User: The target is an Actinomycetes phosphatidylethanolamine-binding protein.

Target sequence: MTGQPRGGIRMRSNDFDDHRTLPRWCGKDEGNRPPALEWDGVPEGTAELALICEDPDAPGGNFLHWLVSAIPPSTRGLGGGAELPPDAVEHRNDFGRRGWDGPRPPAGDQPHRYFFRLYAVSRPLRLTAESTSDDLRDALHGAELAHGDLVGLYQR

Starting minibinder: MKKRLSKEEAEKLLKKYGNDLKKKKFKFPNGRSLTASYFKYKGKYALRAKYNNGKEYDYEVDSEDELKEAIKEVLDDMFT

The two are predicted to dock like this:
């Protein structure tokens, strides 16, 4: 059975397959680097892209690892050592730092799922580095044109 | 060493030995919180970590020093 990517954007990584293990070097205590992400299917009329990584399996609830907004619509990937576009905004994550902080799931827990999601929007989100993931979700109302998903697993 | 307990094991211990239950509460930005509940039994300690979303994890530790370490570990587990 053949299906289209839900949300219209197809995300991929050269570092891991969807619903498979992230590289060890992504981990907070191992190398703390984001995996390489790439995508296609950004629709015409897109004004901005936003990329988020969250762990919904965290003991304290949905945990923000990475939020980048104000990504130019022509951008085809992030992570994996790629430089951020000059005007892109890295947000404060739930470790309290701007940018990426990698997985550190409790030792002995089942693997946690790390959801990478890319949003294409029809107008600027106007978020700042202190805007939260909830602020992103609120700003998406009426603005989202497409999205893409990729899930990585990590266990200690 | 901290040893994970099943919920059933923890409830049995709590029912039988939990008369002097103690709690420590930790609050962080963004509404995240942890309540560490513990009591002594048979020279050991039972520890319950309850997070702001209602998830609970139960442990047995062998000493007061190990209890202090376990509380630090369940705090660190909030950041995953």
């Amino acid at each position: 059975m053949t299906g289209q990517p839900r949300g219209g954007i197809r995300m991929r990584s050269n570092d891991f397959d969807d619903h498979r293990t992230l590289p060890r070097w992504c981990g907070k205590d191992e190398g703390n680097r984001p995996p390489a992400l790439e995508w296609d299917g950004v629709p015409e009329g897109t004004a901005e892209l936003a990329l988020i990584c969250e762990d919904p399996d965290a003991p304290g609830g949905n945990f923000l690892h990475w939020l980048v907004s104000a990504i130019p619509p022509s951008t085809r990937g992030l992570g994996g050592g790629a430089e951020l576009p000059p005007d892109a905004v890295e947000h404060r994550n739930d470790f309290g730092r701007r940018g990426w902080d990698g997985p550190r799931p409790p030792a002995g827990d089942q693997p946690h799922r790390y959801f990478f999601r890319l949003y294409a929007v029809s107008r600027p989100l106007r978020l700042t580095a202190e805007s939260t993931s909830d602020d992103l979700r609120d700003a998406l109302h009426g603005a989202e044109l497409a999205h893409g998903d990729l899930v990585g697993l990590y266990q200690r | 060493m901290k040893k994970r307990l099943s919920k059933e094991e923890a409830e049995k211990l709590l029912k039988k030995y939990g008369n002097d239950l103690k709690k420590k509460k930790f609050k962080f930005p963004n509404g995240r919180s942890l309540t560490a509940s513990y009591f002594k039994y048979k020279g050991k300690y039972a520890l319950r970590a309850k997070y702001n979303n209602g998830k609970e994890y139960d442990y047995e530790v062998d000493s007061e020093d190990e209890l202090k370490e376990a509380i630090k570990e369940v705090l660190d587990d909030m950041f995953t």

Advisor: All structures and outcomes here are computed rather than measured, with binding judged by scoring predicted interfaces.

User: In the starting binder, Tyr51 rests against target Pro59, while Phe79 lies against target Phe63 and Phe95. What do Tyr51Phe and Phe79Leu do together?

Advisor: Predicted affinity is essentially unchanged, so the starting design remains the template, the best design so far. Phe51 meets target Pro59 and Gly60, and Leu79 keeps both aromatic partners. The hydroxyl at position 51 seems dispensable.

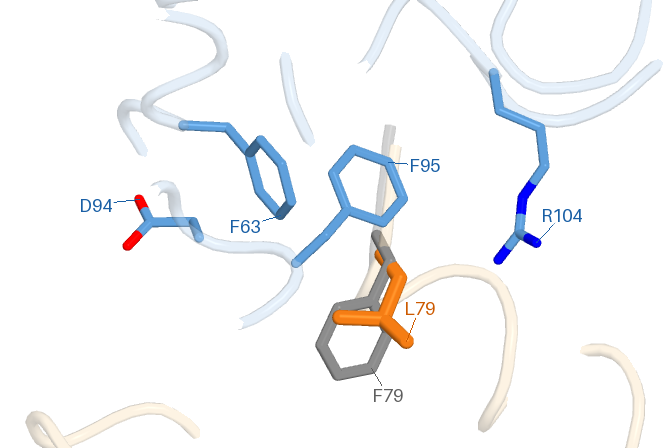
Phe79Leu near target Phe63, Asp94, Phe95 and Arg104, with the old side chain gray, the new one orange and target residues blue. In every panel, a dashed line is a polar contact in that particular model; some don't hold up in repeat predictions, and the text doesn't count them.

User: And Phe79Leu alone, beside those same target phenylalanines?

Advisor: The modelled interface holds level, and the template stays. Leu79 now only grazes target Phe63, Asp94 and Phe95, so close aromatic packing here appears not to be essential.

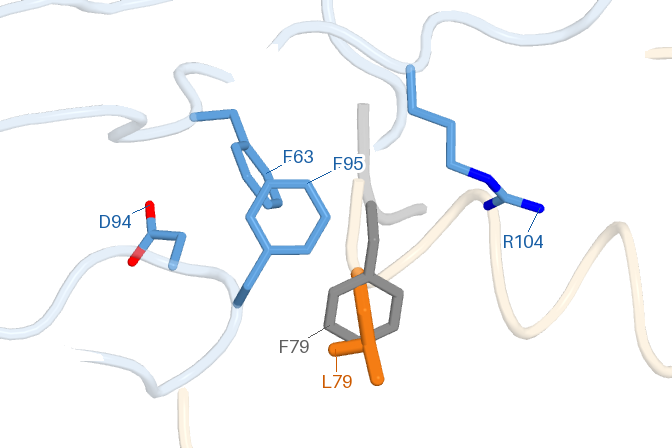
Phe79Leu with target Phe63, Asp94, Phe95 and Arg104.

User: What if Tyr51Lys replaces the ring against target Pro59?

Advisor: Predicted affinity is far lower, and the mutant has no reliable docked position. A flat ring suits proline's nonpolar surface, and a flexible, charged chain probably cannot stand in for it.

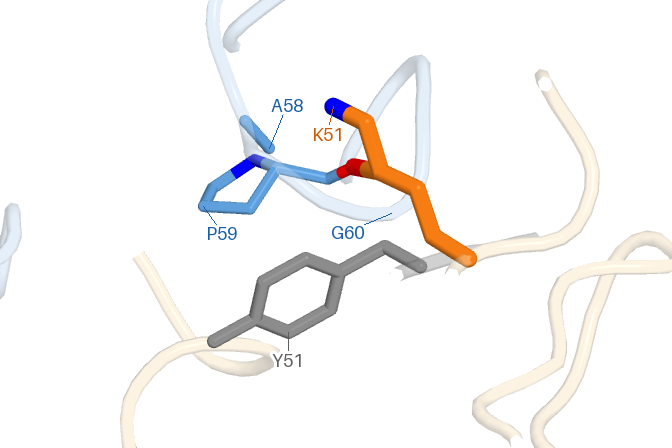
Tyr51Lys with target Ala58, Pro59 and Gly60.

User: The binder's terminal Thr80 hydrogen-bonds to target Asp55, His65, Arg104 and Tyr114, and nestles among Ala58, Pro59, Pro105, Pro106 and His112. How does Thr80Ala fare?

Advisor: The modelled interface improves, and this mutant becomes the template. Ala80 retains only the packing with target Ala58 and its backbone hydrogen bonds to Arg104 and Tyr114, while binder Asp77 gains a salt bridge to target Arg156. A smaller side chain may let the chain end settle more comfortably in a tight pocket.

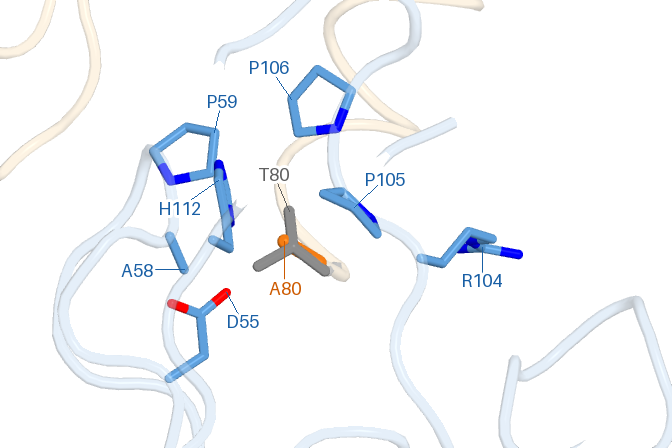
Thr80Ala amid target Asp55, Ala58, Pro59, Arg104, Pro105, Pro106 and His112.

User: Binder Tyr57 contacts target Pro59 and hydrogen-bonds to Asp109. What about Tyr57Trp?

Advisor: Predicted affinity is lower, so the substitution is dropped. Trp57 touches both residues but lacks the hydrogen bond, and binder Asn53 loses its bond to the target's Pro59 backbone. The larger ring may unsettle the fit against this loop.

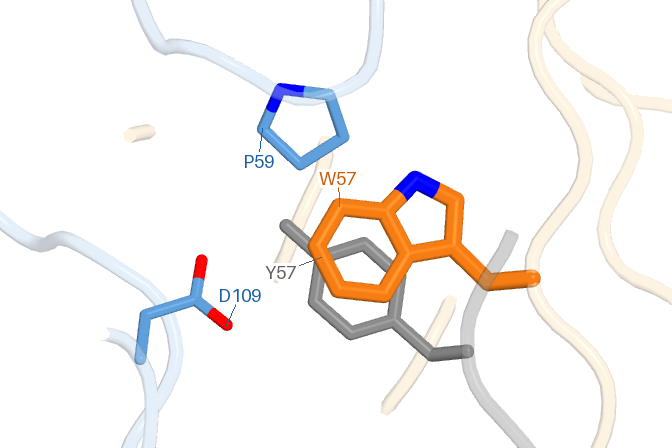
Tyr57Trp beside target Pro59 and Asp109.

User: Binder Arg32 hydrogen-bonds to the target backbone at Gly60, Gly61 and Asn62 and forms a salt bridge with Asp94. Ala80 sits by target Ala58. What follows from Arg32Gln with Ala80Tyr?

Advisor: The modelled interface deteriorates sharply, leaving no dependable arrangement to inspect. Glutamine cannot form the salt bridge, and tyrosine may overfill the pocket, but the effects cannot be separated.

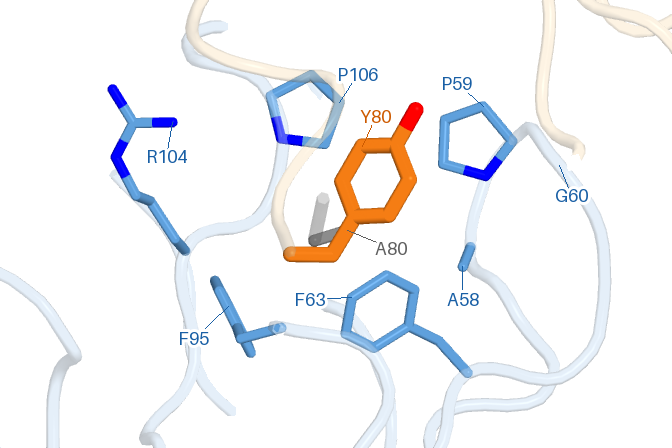
Ala80Tyr with target Ala58, Pro59, Gly60, Phe63, Phe95, Arg104 and Pro106.

User: What does Ala80Trp do alone, where the binder's backbone meets target Arg104 and Tyr114?

Advisor: Predicted affinity is much lower, and the binder's placement becomes uncertain. This isolates position 80 and suggests that a bulky ring keeps the chain end from reaching its hydrogen-bond partners.

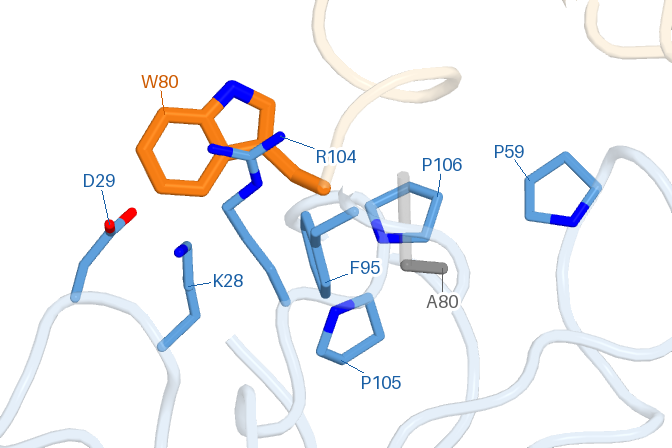
Ala80Trp laid onto the template's pose, near target Pro59, Phe95, Arg104, Pro105 and Pro106.

User: How about Tyr51Arg, again at the contact with target Pro59?

Advisor: The modelled interface deteriorates severely, with no convincing docking. Like lysine, arginine is long and charged, which strengthens the inference that this spot prefers an uncharged ring.

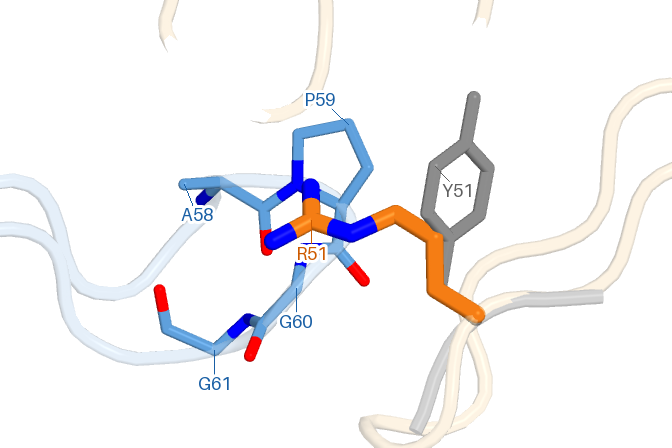
Tyr51Arg laid onto the template's pose, beside target Ala58, Pro59, Gly60 and Gly61.

User: Binder Asp77 touches target Pro106 and pairs with Arg156. What if Asp77Val joins Arg32Tyr, at the bridge to target Asp94, and Ala80Tyr, in the pocket?

Advisor: Predicted affinity is far lower, and no trustworthy complex emerges. The mutant removes charged partners for target Asp94 and Arg156 while enlarging the chain end. Any of these could be responsible.

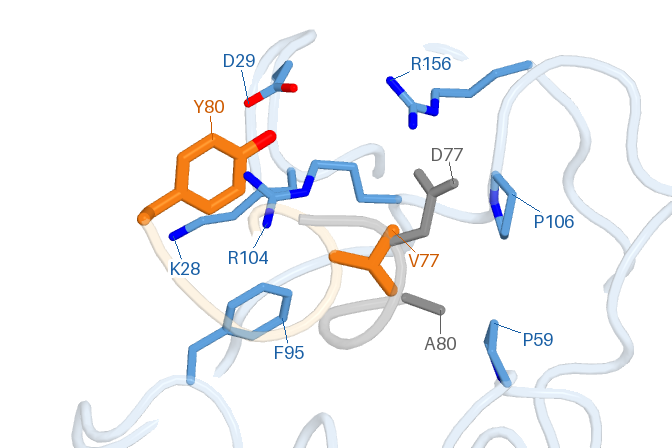
Ala80Tyr and Asp77Val laid onto the template's pose, near target Pro59, Phe95, Arg104, Pro106 and Arg156.

User: Binder Arg4 brushes target Gly108 and Asp109, while Asn52 lies against Gly60 and hydrogen-bonds to its backbone. What do Arg4Gln and Asn52Thr give?

Advisor: The modelled interface deteriorates, and the template stands. Gln4 makes no lasting contact, Thr52 only skims target Pro59 and Gly60, and binder Arg32 loses its bonds to target Gly60 and Asn62. A looser grip on this loop is a plausible cause, though neither substitution is isolated.

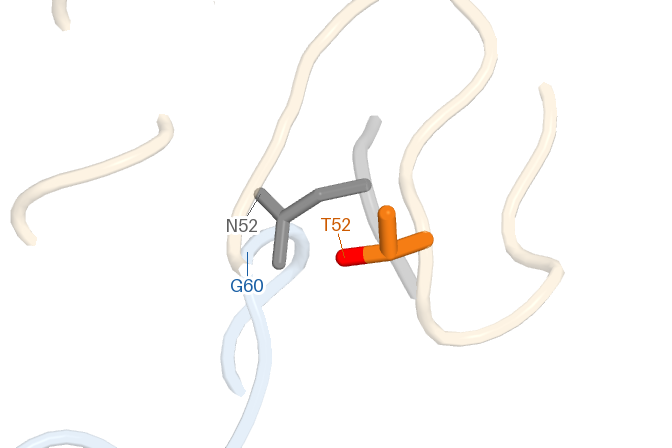
Asn52Thr beside target Gly60.

User: Binder Lys55 touches target Pro59 and hydrogen-bonds to the backbone of Asp57. How does Lys55Tyr do alongside Arg32Tyr and Ala80Trp, at the Asp94 bridge and the pocket?

Advisor: Predicted affinity is much lower, without a credible binding mode. Ala80Trp alone already causes a large loss, so this reveals little about the other substitutions.

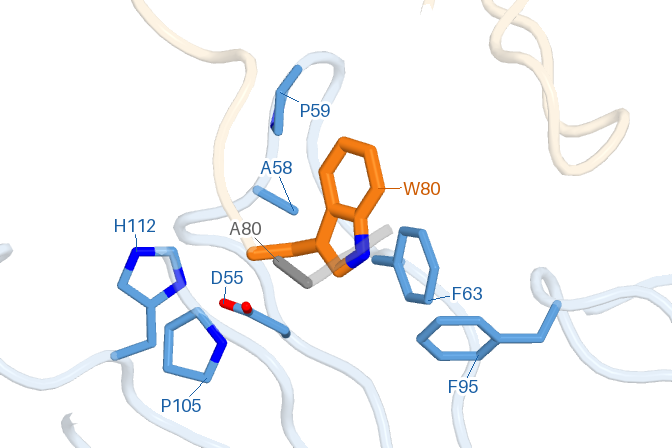
Ala80Trp among target Asp55, Ala58, Pro59, Phe63, Phe95, Pro105 and His112.

User: Binder Asp76 lightly touches target Arg104, while Arg32 and Asp77 pair with target Asp94 and Arg156. What about Arg32His, Asp76Met and Asp77His?

Advisor: The modelled interface deteriorates greatly, and the docking is unresolved. Position 80 is untouched this time, so lost charge pairing is a likely explanation, although no single substitution can be blamed.

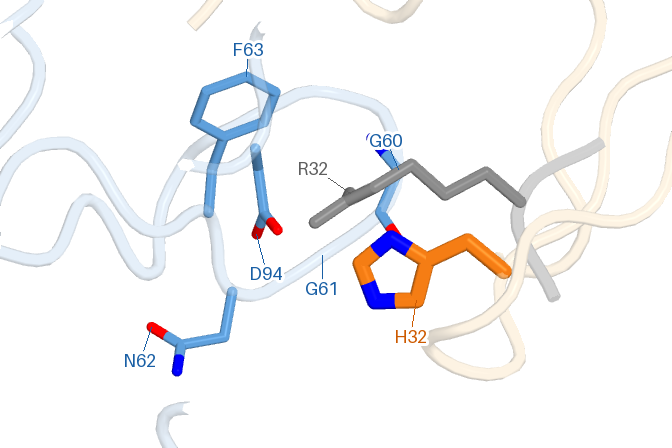
Arg32His with target Gly60, Gly61, Asn62, Phe63 and Asp94.

User: And Arg4Glu with Asp76Ser, where the old residues just reach target Gly108 and Asp109, and Arg104, respectively?

Advisor: Predicted affinity is lower, so neither is kept. Ser76 hydrogen-bonds to target Arg104, but Glu4 has no steady partner, and binder Arg32 loses its links to target Asp94 and Gly60. Those losses may outweigh the gain, though the contacts do not explain why they occur.

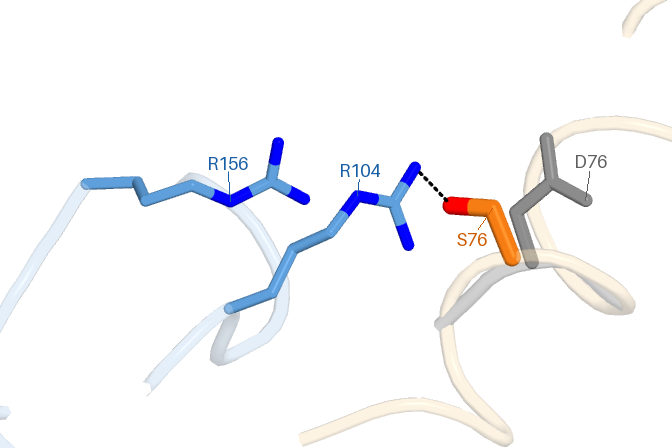
Asp76Ser near target Arg104 and Arg156.

User: Binder Tyr57 still engages target Pro59 and Asp109, and Met78 grazes target Phe63. What happens with Tyr57Gln and Met78Tyr?

Advisor: Here the modelled interface improves, and both substitutions enter the template. Gln57 has no persistent contact, but Tyr78 lies against target Gly60 and Phe63, and binder Pro29 now meets target Asp94, Phe95 and Gly96. Binder Asn52 and Asn53 lose hydrogen bonds to the target backbone. The added packing may more than compensate, but the credit belongs to the pair.

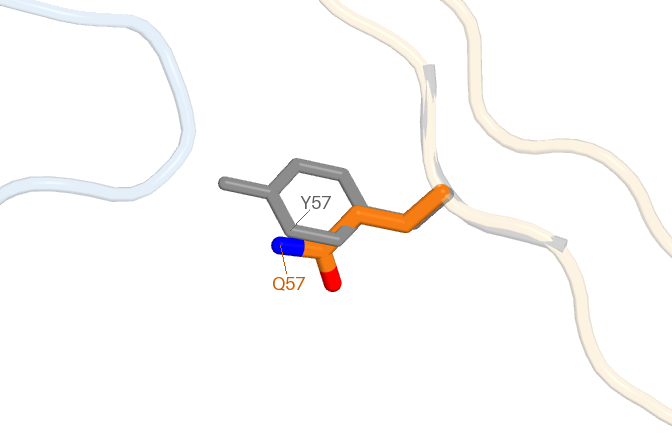
Tyr57Gln, with the old binder laid onto the new pose and no target residue close enough to draw.

User: Binder Asn19 and Phe28 make no regular target contact, and Lys55 now only skims target Ala58 through Gly61. What do Asn19Lys, Phe28Leu and Lys55His do?

Advisor: Predicted affinity is higher, and this mutant is the new template. Lys19 and Leu28 stay off the target, while His55 rests on target Gly60 and Gly61. Binder Asn30 and Gln57 gain hydrogen bonds to the target backbone at Arg92 and Pro59, respectively. Glycines leave the backbone exposed, which may suit a flat ring, though the other substitutions could help indirectly.

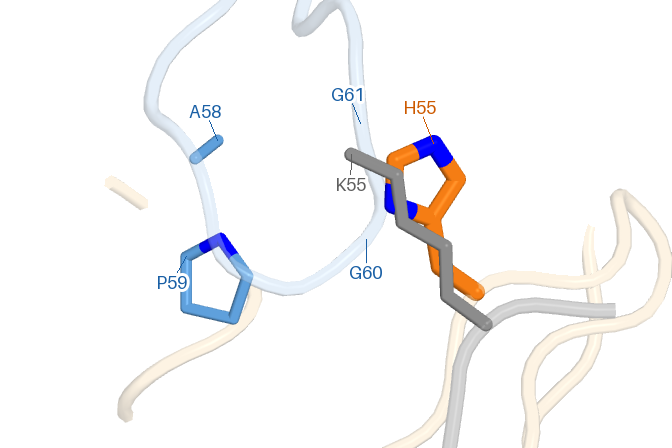
Lys55His beside target Ala58, Pro59, Gly60 and Gly61.

User: Binder Tyr51 now covers target Pro59 and Gly60, and Phe79 still meets Phe63 and Phe95. How do Tyr51Arg and Phe79Val fare?

Advisor: The modelled interface deteriorates steeply, with no well-defined complex, so the template is retained. Tyr51Arg alone is very damaging in an earlier template, so valine's effect remains unknown.

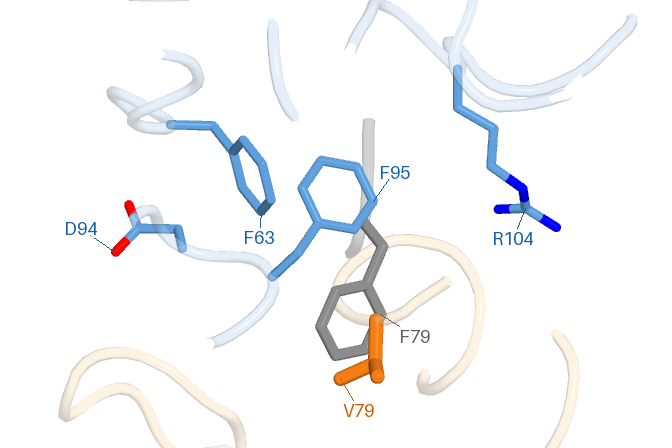
Phe79Val laid onto the template's pose, near target Phe63, Asp94, Phe95 and Arg104.

User: Which design is best overall?

Advisor: The one carrying Asn19Lys, Phe28Leu, Lys55His, Tyr57Gln, Met78Tyr and Thr80Ala. Its predicted affinity is far higher than the starting design's, and its interface is modelled with confidence.

Final sequence: MKKRLSKEEAEKLLKKYGKDLKKKKFKLPNGRSLTASYFKYKGKYALRAKYNNGHEQDYEVDSEDELKEAIKEVLDDYFA

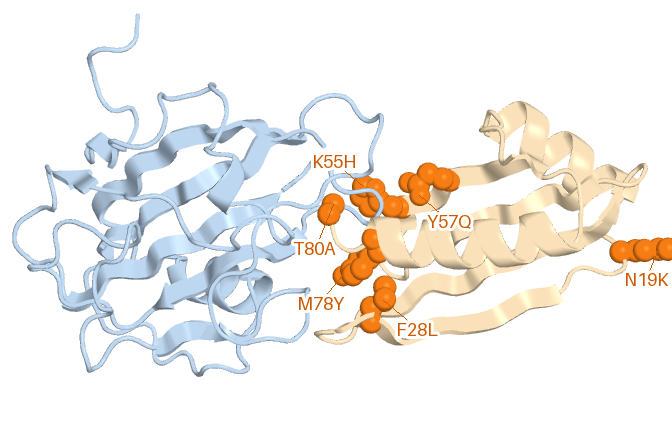
The whole final complex, with the target pale blue, the binder pale orange and side chains differing from the start as orange spheres.

User: What does this target want from a binder?

Advisor: The predictions most clearly favor a small residue at binder position 80, its backbone bonded to target Arg104 and Tyr114, and an aromatic ring at 51 against target Pro59. Position 79 takes phenylalanine or leucine beside target Phe63 and Phe95.

Less certainly, since these positions change only in combinations, they favor rings at binder positions 55 and 78 against the target's Gly60 loop, Arg32 paired with target Asp94, and aspartates at 76 and 77 near target Arg104 and Pro106. Binder Pro29 adds packing around target Phe95, while Asn30, Asn53 and Gln57 supply polar side chains for the target's exposed backbone.

They argue against bulky rings at 80, lysine or arginine at 51, tryptophan at 57 and, tentatively, replacing Arg32.